The target is a DNA alkylation repair protein from Bacillaceae, possibly a single domain of it.

Target sequence: MNSYIQELVNVYSKHTDVEYAEWSKKYLRNQFEFLGIRSPIRRTLTKQFMKEHGLPTESNRKDIILMLWDLPEREYQKAALDILEKEKKNLCAEDMPWLVNLIVSK

Starting nanobody, numbered sequentially along the chain: QVQLVESGGGLVQAGGSLRLSCAASRSVSRLYYMGWYRQAPGKQRELVADIFDDGDTDYADSVKGRFTIARDNAKNTAYLQMNSLKPEDTAVYYCNAVIDNGSLEELWGQGTQVTVSS

In silico complex, binder last:
């Protein structure tokens, strides 16, 4: 697993709540898996992570976002969106096709 | 024990302004996140605005351009300036925070009523 992604997984794994994850899954009719991290905590962890570890480089940005998108738990797709928001000024026209495919896939 | 203390709610006419405050009751090691949520009768609680310790902010579309969130890190306080108020803004407004007190903790205030008359 990519070391950047492994560190994010390690950070999120310390704040999971199994009961909240099961409730979230049932609420969304089992369409998604969840870690069970409430949104204010998840967003705080993600900002701390980006501050400590930086943003993806131009050379690995697409790969990191796609890897997060392919993880089962919904919180990782939300993390990918947080990273993309921070990088929006660094995105170019060549990124649009794969970004559009991400948005329509989930 | 850390508590969030909200103030500044009340009754105001449409087009008016209010300023909400939310302060931590004791010093904390770090205050990472403060947010304002609101709940109108019969509706779900919704995010209004939030601010992180690095100054990043986010706003609900319905309040953009009218509301401004700010924080005073020295006082562990967040402010919500609400201008051009509409009857649709009537709700109980709740403060929310994420602090470091040995571990990450999420806190909620008790809520303050904002009522906007037409």
């Amino acid at each position: 697993m990519n070391s950047y992604i492994q560190e994010l997984v390690n950070v999120y794994s310390k704040h999971t709540d199994v009961e909240y994850a099961e409730w979230s899954k049932k609420y969304l009719r089992n369409q998604f898996e969840f870690l069970g991290i409430r949104s204010p905590i998840r967003r705080t962890l993600t900002k701390q992570f980006m501050k400590e570890h930086g943003l993806p480089t131009e050379s690995n940005r697409k790969d990191i976002i796609l890897m997060l998108w392919d993880l089962p738990e919904r919180e990782y797709q939300k993390a990918a969106l947080d990273i993309l928001e921070k990088e929006k000024k660094n995105l170019c026209a060549e990124d649009m096709p794969w970004l559009v495919n991400l948005i329509v896939s989930k | 024990q850390v508590q969030l203390v909200e103030s500044g709610g009340g009754l105001v006419q449409a087009g008016g302004s209010l300023r909400l405050s939310c302060a931590a009751s004791r010093s904390v090691s770090r205050l990472y996140y403060m947010g304002w949520y609101r709940q109108a009768p019969g509706k779900q609680r919704e995010l209004v605005a939030d601010i992180f310790d690095d100054g990043d902010t986010d706003y609900a579309d319905s309040v953009k351009g009218r509301f401004t969130i700010a924080r005073d890190n020295a006082k562990n306080t967040a402010y919500l300036q609400m201008n051009s108020l509409k009857p649709e803004d009537t709700a109980v407004y709740y403060c929310n925070a994420v602090i470091d007190n040995g571990s990450l903790e999420e806190l909620w205030g008790q809520g303050t009523q904002v009522t906007v008359s037409s």

Every structure and binding outcome here is computed, and none has been measured.

What happens when the binder takes Y33->K in CDR1, F52->Y in CDR2 and E106->N in CDR3?

Prediction: The modelled interaction gets much weaker. Originally, Y33 rests on target P40, F52 on target R43 and K47, and E106 on target P40 and I41. The variant cannot be placed reliably, but adding positive charge and removing an acid may suit this basic surface poorly.

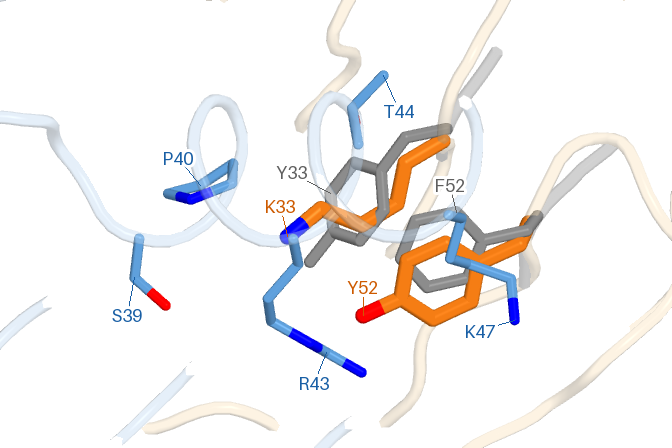
F52->Y and Y33->K overlaid on the earlier pose near target P40, R43 and K47, with old side chains gray, new ones orange and target residues blue. Dashes in these pictures mark polar contacts in a single prediction; the text goes by what most predictions agree on, which may be fewer bonds.

How does CDR3 respond to V98->F with L104->V?

Prediction: The calculation disfavors the pair. Position 98 trades target T44 for R38, while 104 moves from target L45 to I41. The salt bridges from binder D50 to target R43 and binder D56 to target K86 disappear, suggesting that the reshaped loop nudges CDR2 out of place.

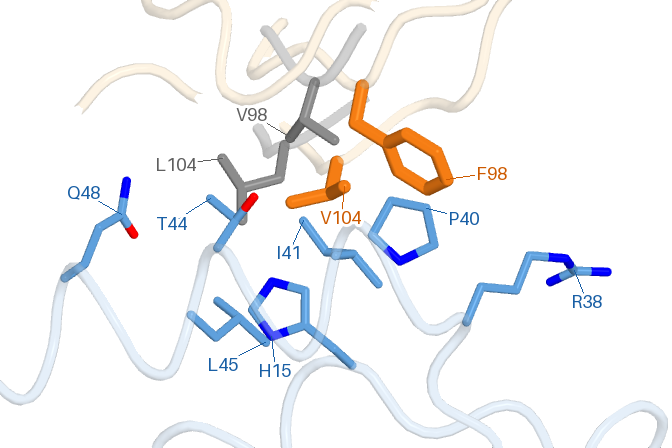
V98->F and L104->V beside target R38, P40, I41, T44 and L45.

What about R30->K in CDR1 with E106->S?

Prediction: Expected binding hardly changes, and the starting design remains the running best. Neither side chain at 30 keeps in touch with the target. Serine at 106 retains target I41 but loses P40, a contact that appears dispensable.

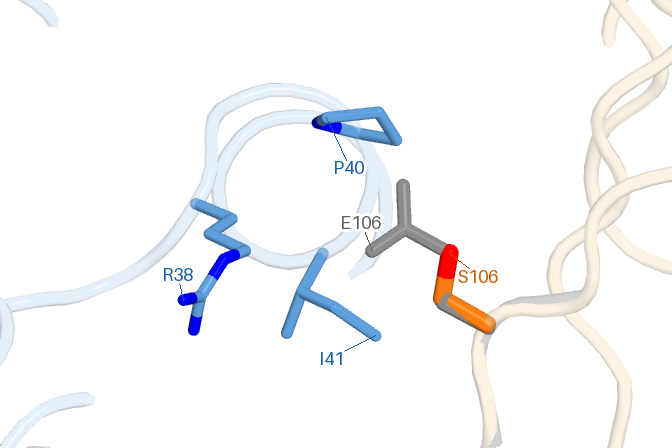
E106->S beside target R38, P40 and I41.

What if CDR2 receives F52->Y and D54->Q?

Prediction: Binding becomes far less likely, by the model, and no dependable pose emerges. Neutral glutamine cannot reproduce the salt bridge from D54 to target K47, and tyrosine adds a hydroxyl to a ring lying against target R43 and K47. Either could be responsible.

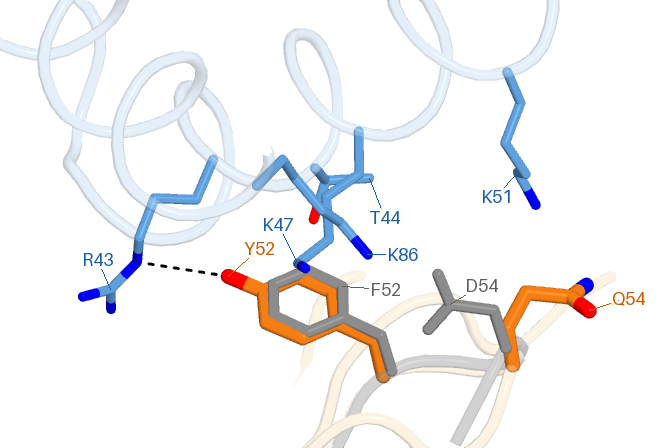
F52->Y and D54->Q near target R43, K47 and K51.

How do R30->T and Y33->R fare in CDR1?

Prediction: They are strongly disfavored by the calculation, which leaves the binder's placement uncertain. R30 has no lasting contact to lose, whereas Y33 covers target P40. As in the first step, a positive charge at 33 may sit badly near that proline and target R43.

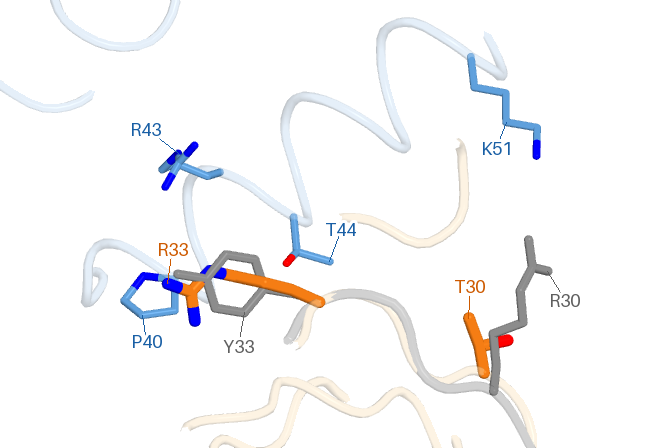
Y33->R and R30->T overlaid on the earlier pose near target P40, R43 and K51.

What comes of F52->W with E106->Q?

Prediction: This step is predicted to impair binding. Tryptophan keeps target R43 and K47 and adds T44, while glutamine preserves the contacts with target P40 and I41. Binder Y33 loses target P40, however, perhaps because the larger ring shifts the fit.

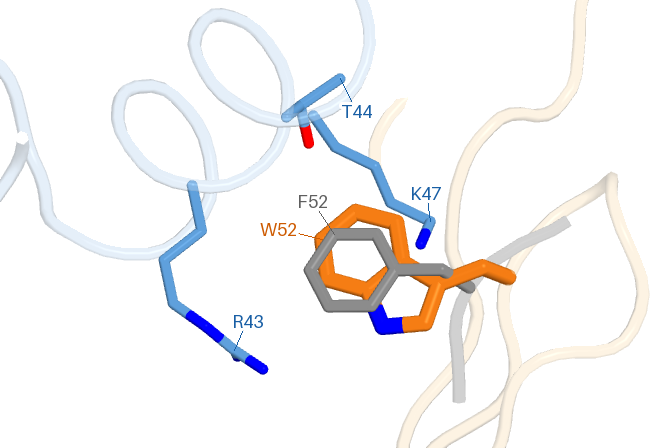
F52->W against target R43, T44 and K47.

Where do D54->H and the CDR3 substitution N96->K lead?

Prediction: The modelled interaction is about as strong as before, so neither is kept. The pose differs, though. Position 54 leaves target K47 for R29, and 96 goes from grazing target P40 to hydrogen bonding with Y27. This says little about whether the original pose tolerates either substitution.

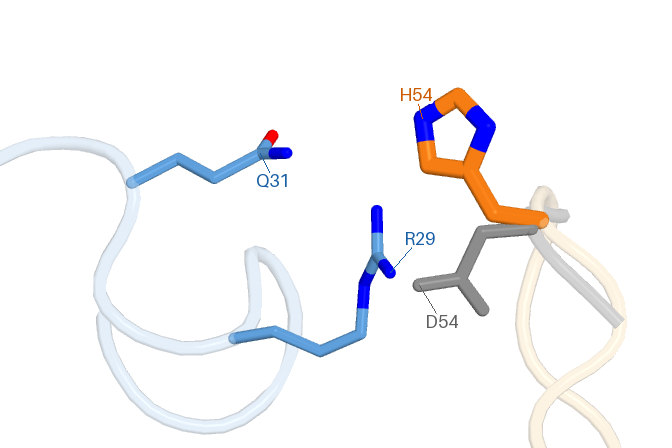
D54->H near target R29 and Q31, with the old binder overlaid on the new pose.

What do Y32->I in CDR1 and D56->E in CDR2 do?

Prediction: The calculation has no clear preference, and the running best stands. Isoleucine contacts target T44 as tyrosine does. Glutamate gives up some packing on target K47 but keeps the salt bridges to K47 and K86, suggesting that charge matters more than length at 56.

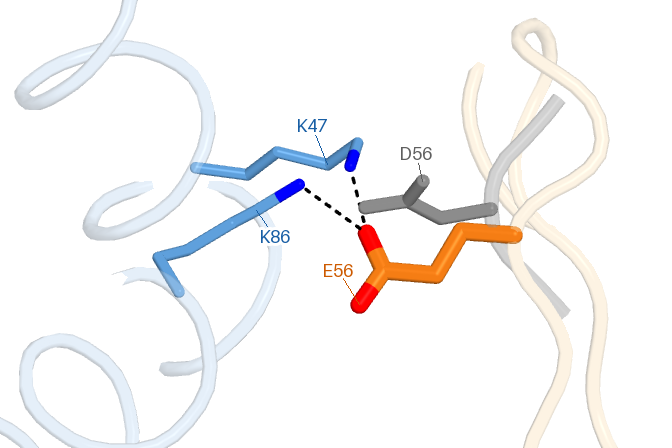
D56->E with target K47 and K86.

What follows from combining F52->Y, D54->N and V98->P?

Prediction: Computed binding falls sharply, with no trustworthy pose. Asparagine removes the charge that pairs with target K47, and proline may distort the loop where V98 meets target P40, I41 and T44. All three variants carrying F52->Y fare badly, though none isolates it.

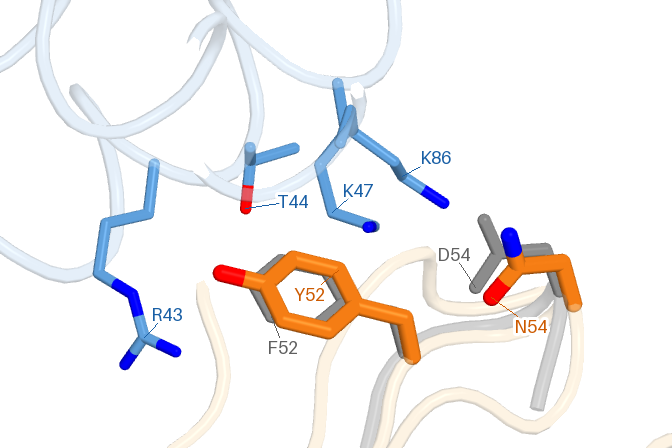
F52->Y and D54->N overlaid on the earlier pose near target R43, T44 and K47.

How about Y33->L together with D58->Y in CDR2?

Prediction: The modelled interaction gets stronger, making this the running best. Tyrosine at 58 lies against target R43, which aspartate only brushes, while leucine at 33 touches target P40 more lightly than the old ring. In the binder's framework, Y37 gains target P40 and a hydrogen bond to S39, and binder Q44 reaches target Y27. The smaller residue at 33 may let the framework approach.

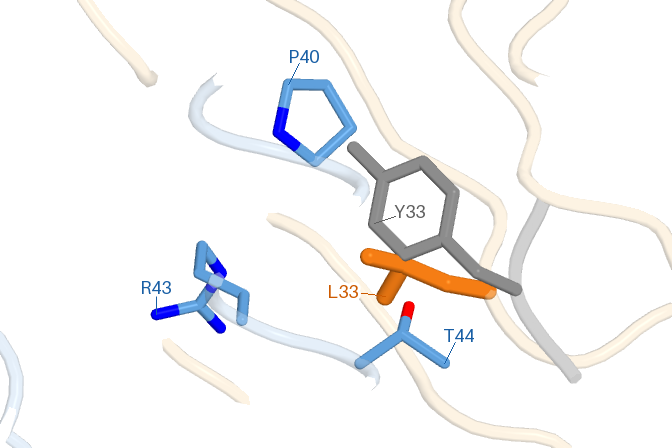
Y33->L near target P40, R43 and T44.

On this new background, what is the effect of D50->K, D53->G and D54->Q in CDR2?

Prediction: The trio is predicted to impair binding severely, and the model cannot settle on a pose. D53 has no stable partner, but D50 and D54 form salt bridges with target R43 and K47. Removing three acids and putting lysine near an arginine probably turns attraction into repulsion.

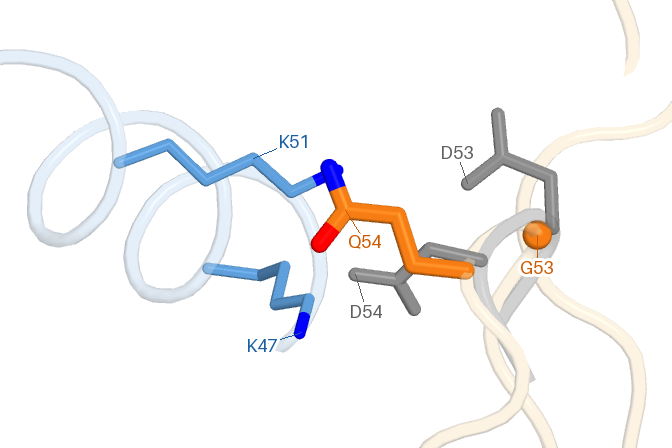
D54->Q and D53->G overlaid on the earlier pose near target K47 and K51.

What if F52->Q accompanies D56->E?

Prediction: The variant is less likely to bind, by the model. Glutamine hydrogen bonds to target K47 but loses T44, and binder Y37 and Q44 let go of the target. E56 keeps both salt bridges and is tolerated in an earlier step, so the missing ring is the likelier cause.

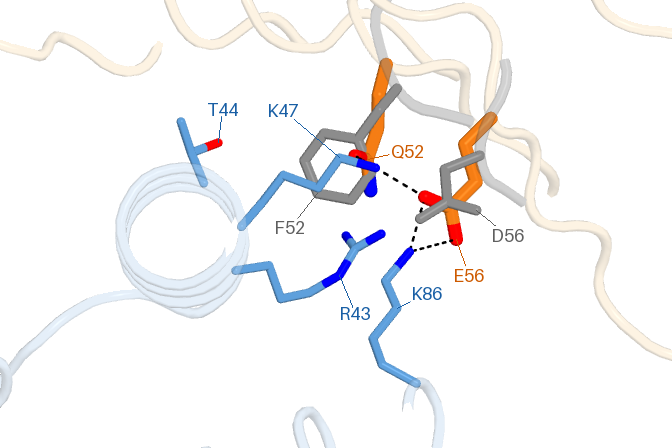
D56->E and F52->Q beside target T44, K47 and K86.

How does the design respond to Y32->W and D56->Y?

Prediction: The modelled interaction gets far weaker, leaving no reliable structure to inspect. Tyrosine cannot replace the salt bridges from D56 to target K47 and K86, and tryptophan may be too bulky where Y32 meets target T44.

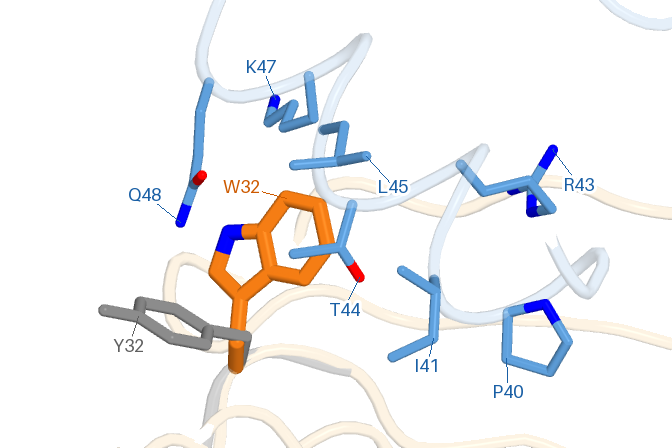
Y32->W overlaid on the earlier pose near target T44, K47 and Q48.

What results from Y58->D plus I99->Q and L104->I in CDR3?

Prediction: Expected binding stays level, and the running best is unchanged. Position 58 again only brushes target R43, 99 has no steady contact, and 104 loses target T44 while keeping I41 and L45. Binder Y32 gains target Q48. Y58 seems nonessential, although the other substitutions could mask its loss.

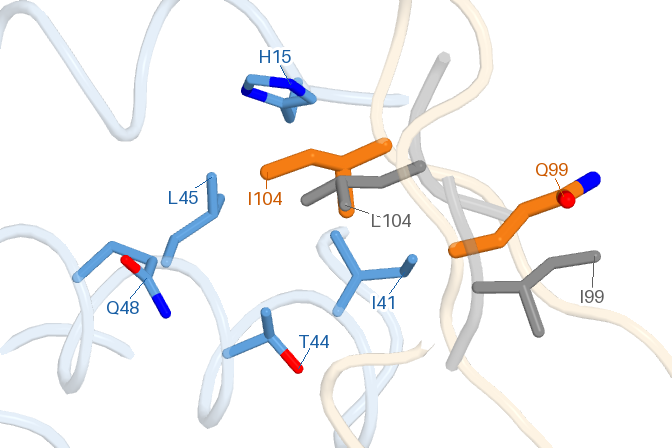
L104->I and I99->Q near target I41, T44 and L45.

And Y32->W paired with D54->E?

Prediction: The calculation heavily disfavors this step and offers no convincing pose. Both variants with W32 fare poorly, which hints at crowding near target T44. Still, glutamate's extra length could upset the salt bridge from 54 to target K47.

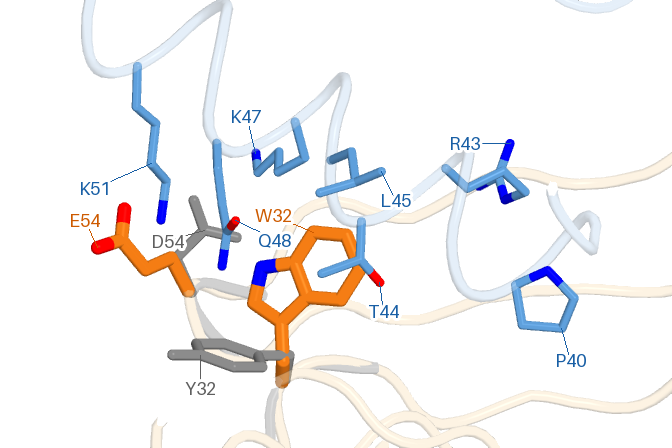
Y32->W and D54->E overlaid on the earlier pose near target T44, K47 and K51.

What does G102->P with L104->I do in CDR3?

Prediction: The pair is predicted to improve binding and joins the running best. Position 102 has no steady contact before or after, and 104 keeps only target I41. Binder Y32 gains target Q48 and binder D53 bridges to target K51, while binder Y37 and Q44 lose contacts. These exchanges do not clearly explain the gain, though proline may stiffen the loop.

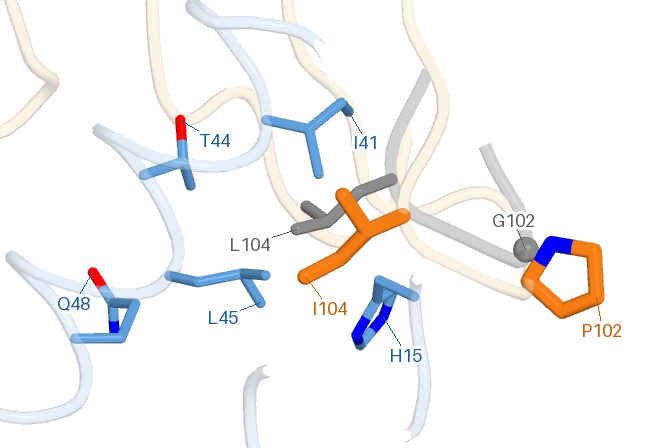
L104->I and G102->P near target I41, T44 and L45.

What happens with N96->I, I99->Q and N101->R in the same loop?

Prediction: The calculation favors this step, and all three are carried forward. Isoleucine settles against target P40, which asparagine only skims, while 99 and 101 still lack stable contacts. Binder Y37 regains its hydrogen bond to target S39. Target K51 loses salt bridges to binder D53 and D54, but also its closeness to the like-charged binder R30. Nonpolar cover for P40 plausibly helps, though no variant isolates it.

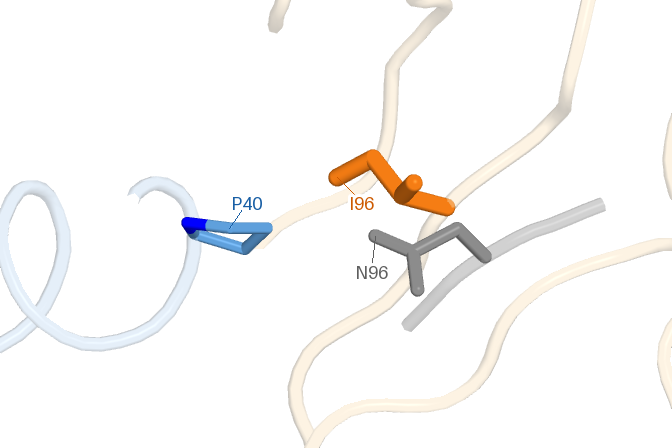
N96->I beside target P40.

The best design overall carries Y33->L, D58->Y, N96->I, I99->Q, N101->R, G102->P and L104->I. It is predicted to bind far better than the start, with moderate confidence in the modelled interface.

Final sequence: QVQLVESGGGLVQAGGSLRLSCAASRSVSRLYLMGWYRQAPGKQRELVADIFDDGDTYYADSVKGRFTIARDNAKNTAYLQMNSLKPEDTAVYYCIAVQDRPSIEELWGQGTQVTVSS

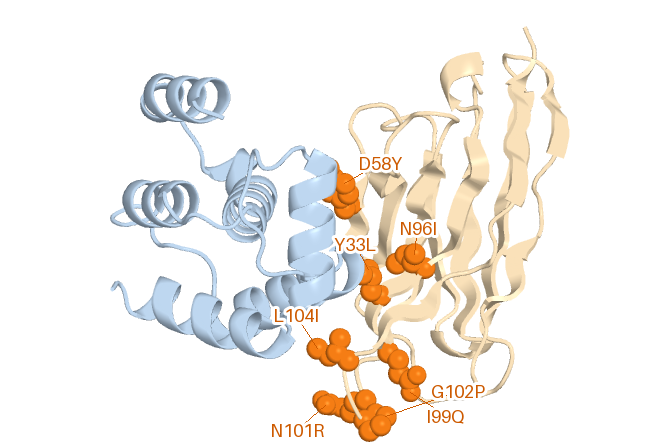
The final complex, with the target pale blue, the binder pale orange and side chains that differ from the start as orange spheres.

Against this target, the predictions favor acids at binder positions 50, 54 and 56, facing target R43, K47 and K86, with phenylalanine at 52 packed alongside. They also favor medium-sized nonpolar side chains over target P40 and I41, supplied by binder L33, I96, V98 and I104. Binder Y32 covers target T44, where isoleucine also appears acceptable, and framework Y37 hydrogen bonds to target S39. Proline at 102 may help indirectly.

The warnings all come from combined substitutions, so each is an inference. The predictions argue against stripping acids from CDR2, placing positive charge at 33 or 50, replacing F52, putting tryptophan at 32, and using phenylalanine or proline at 98.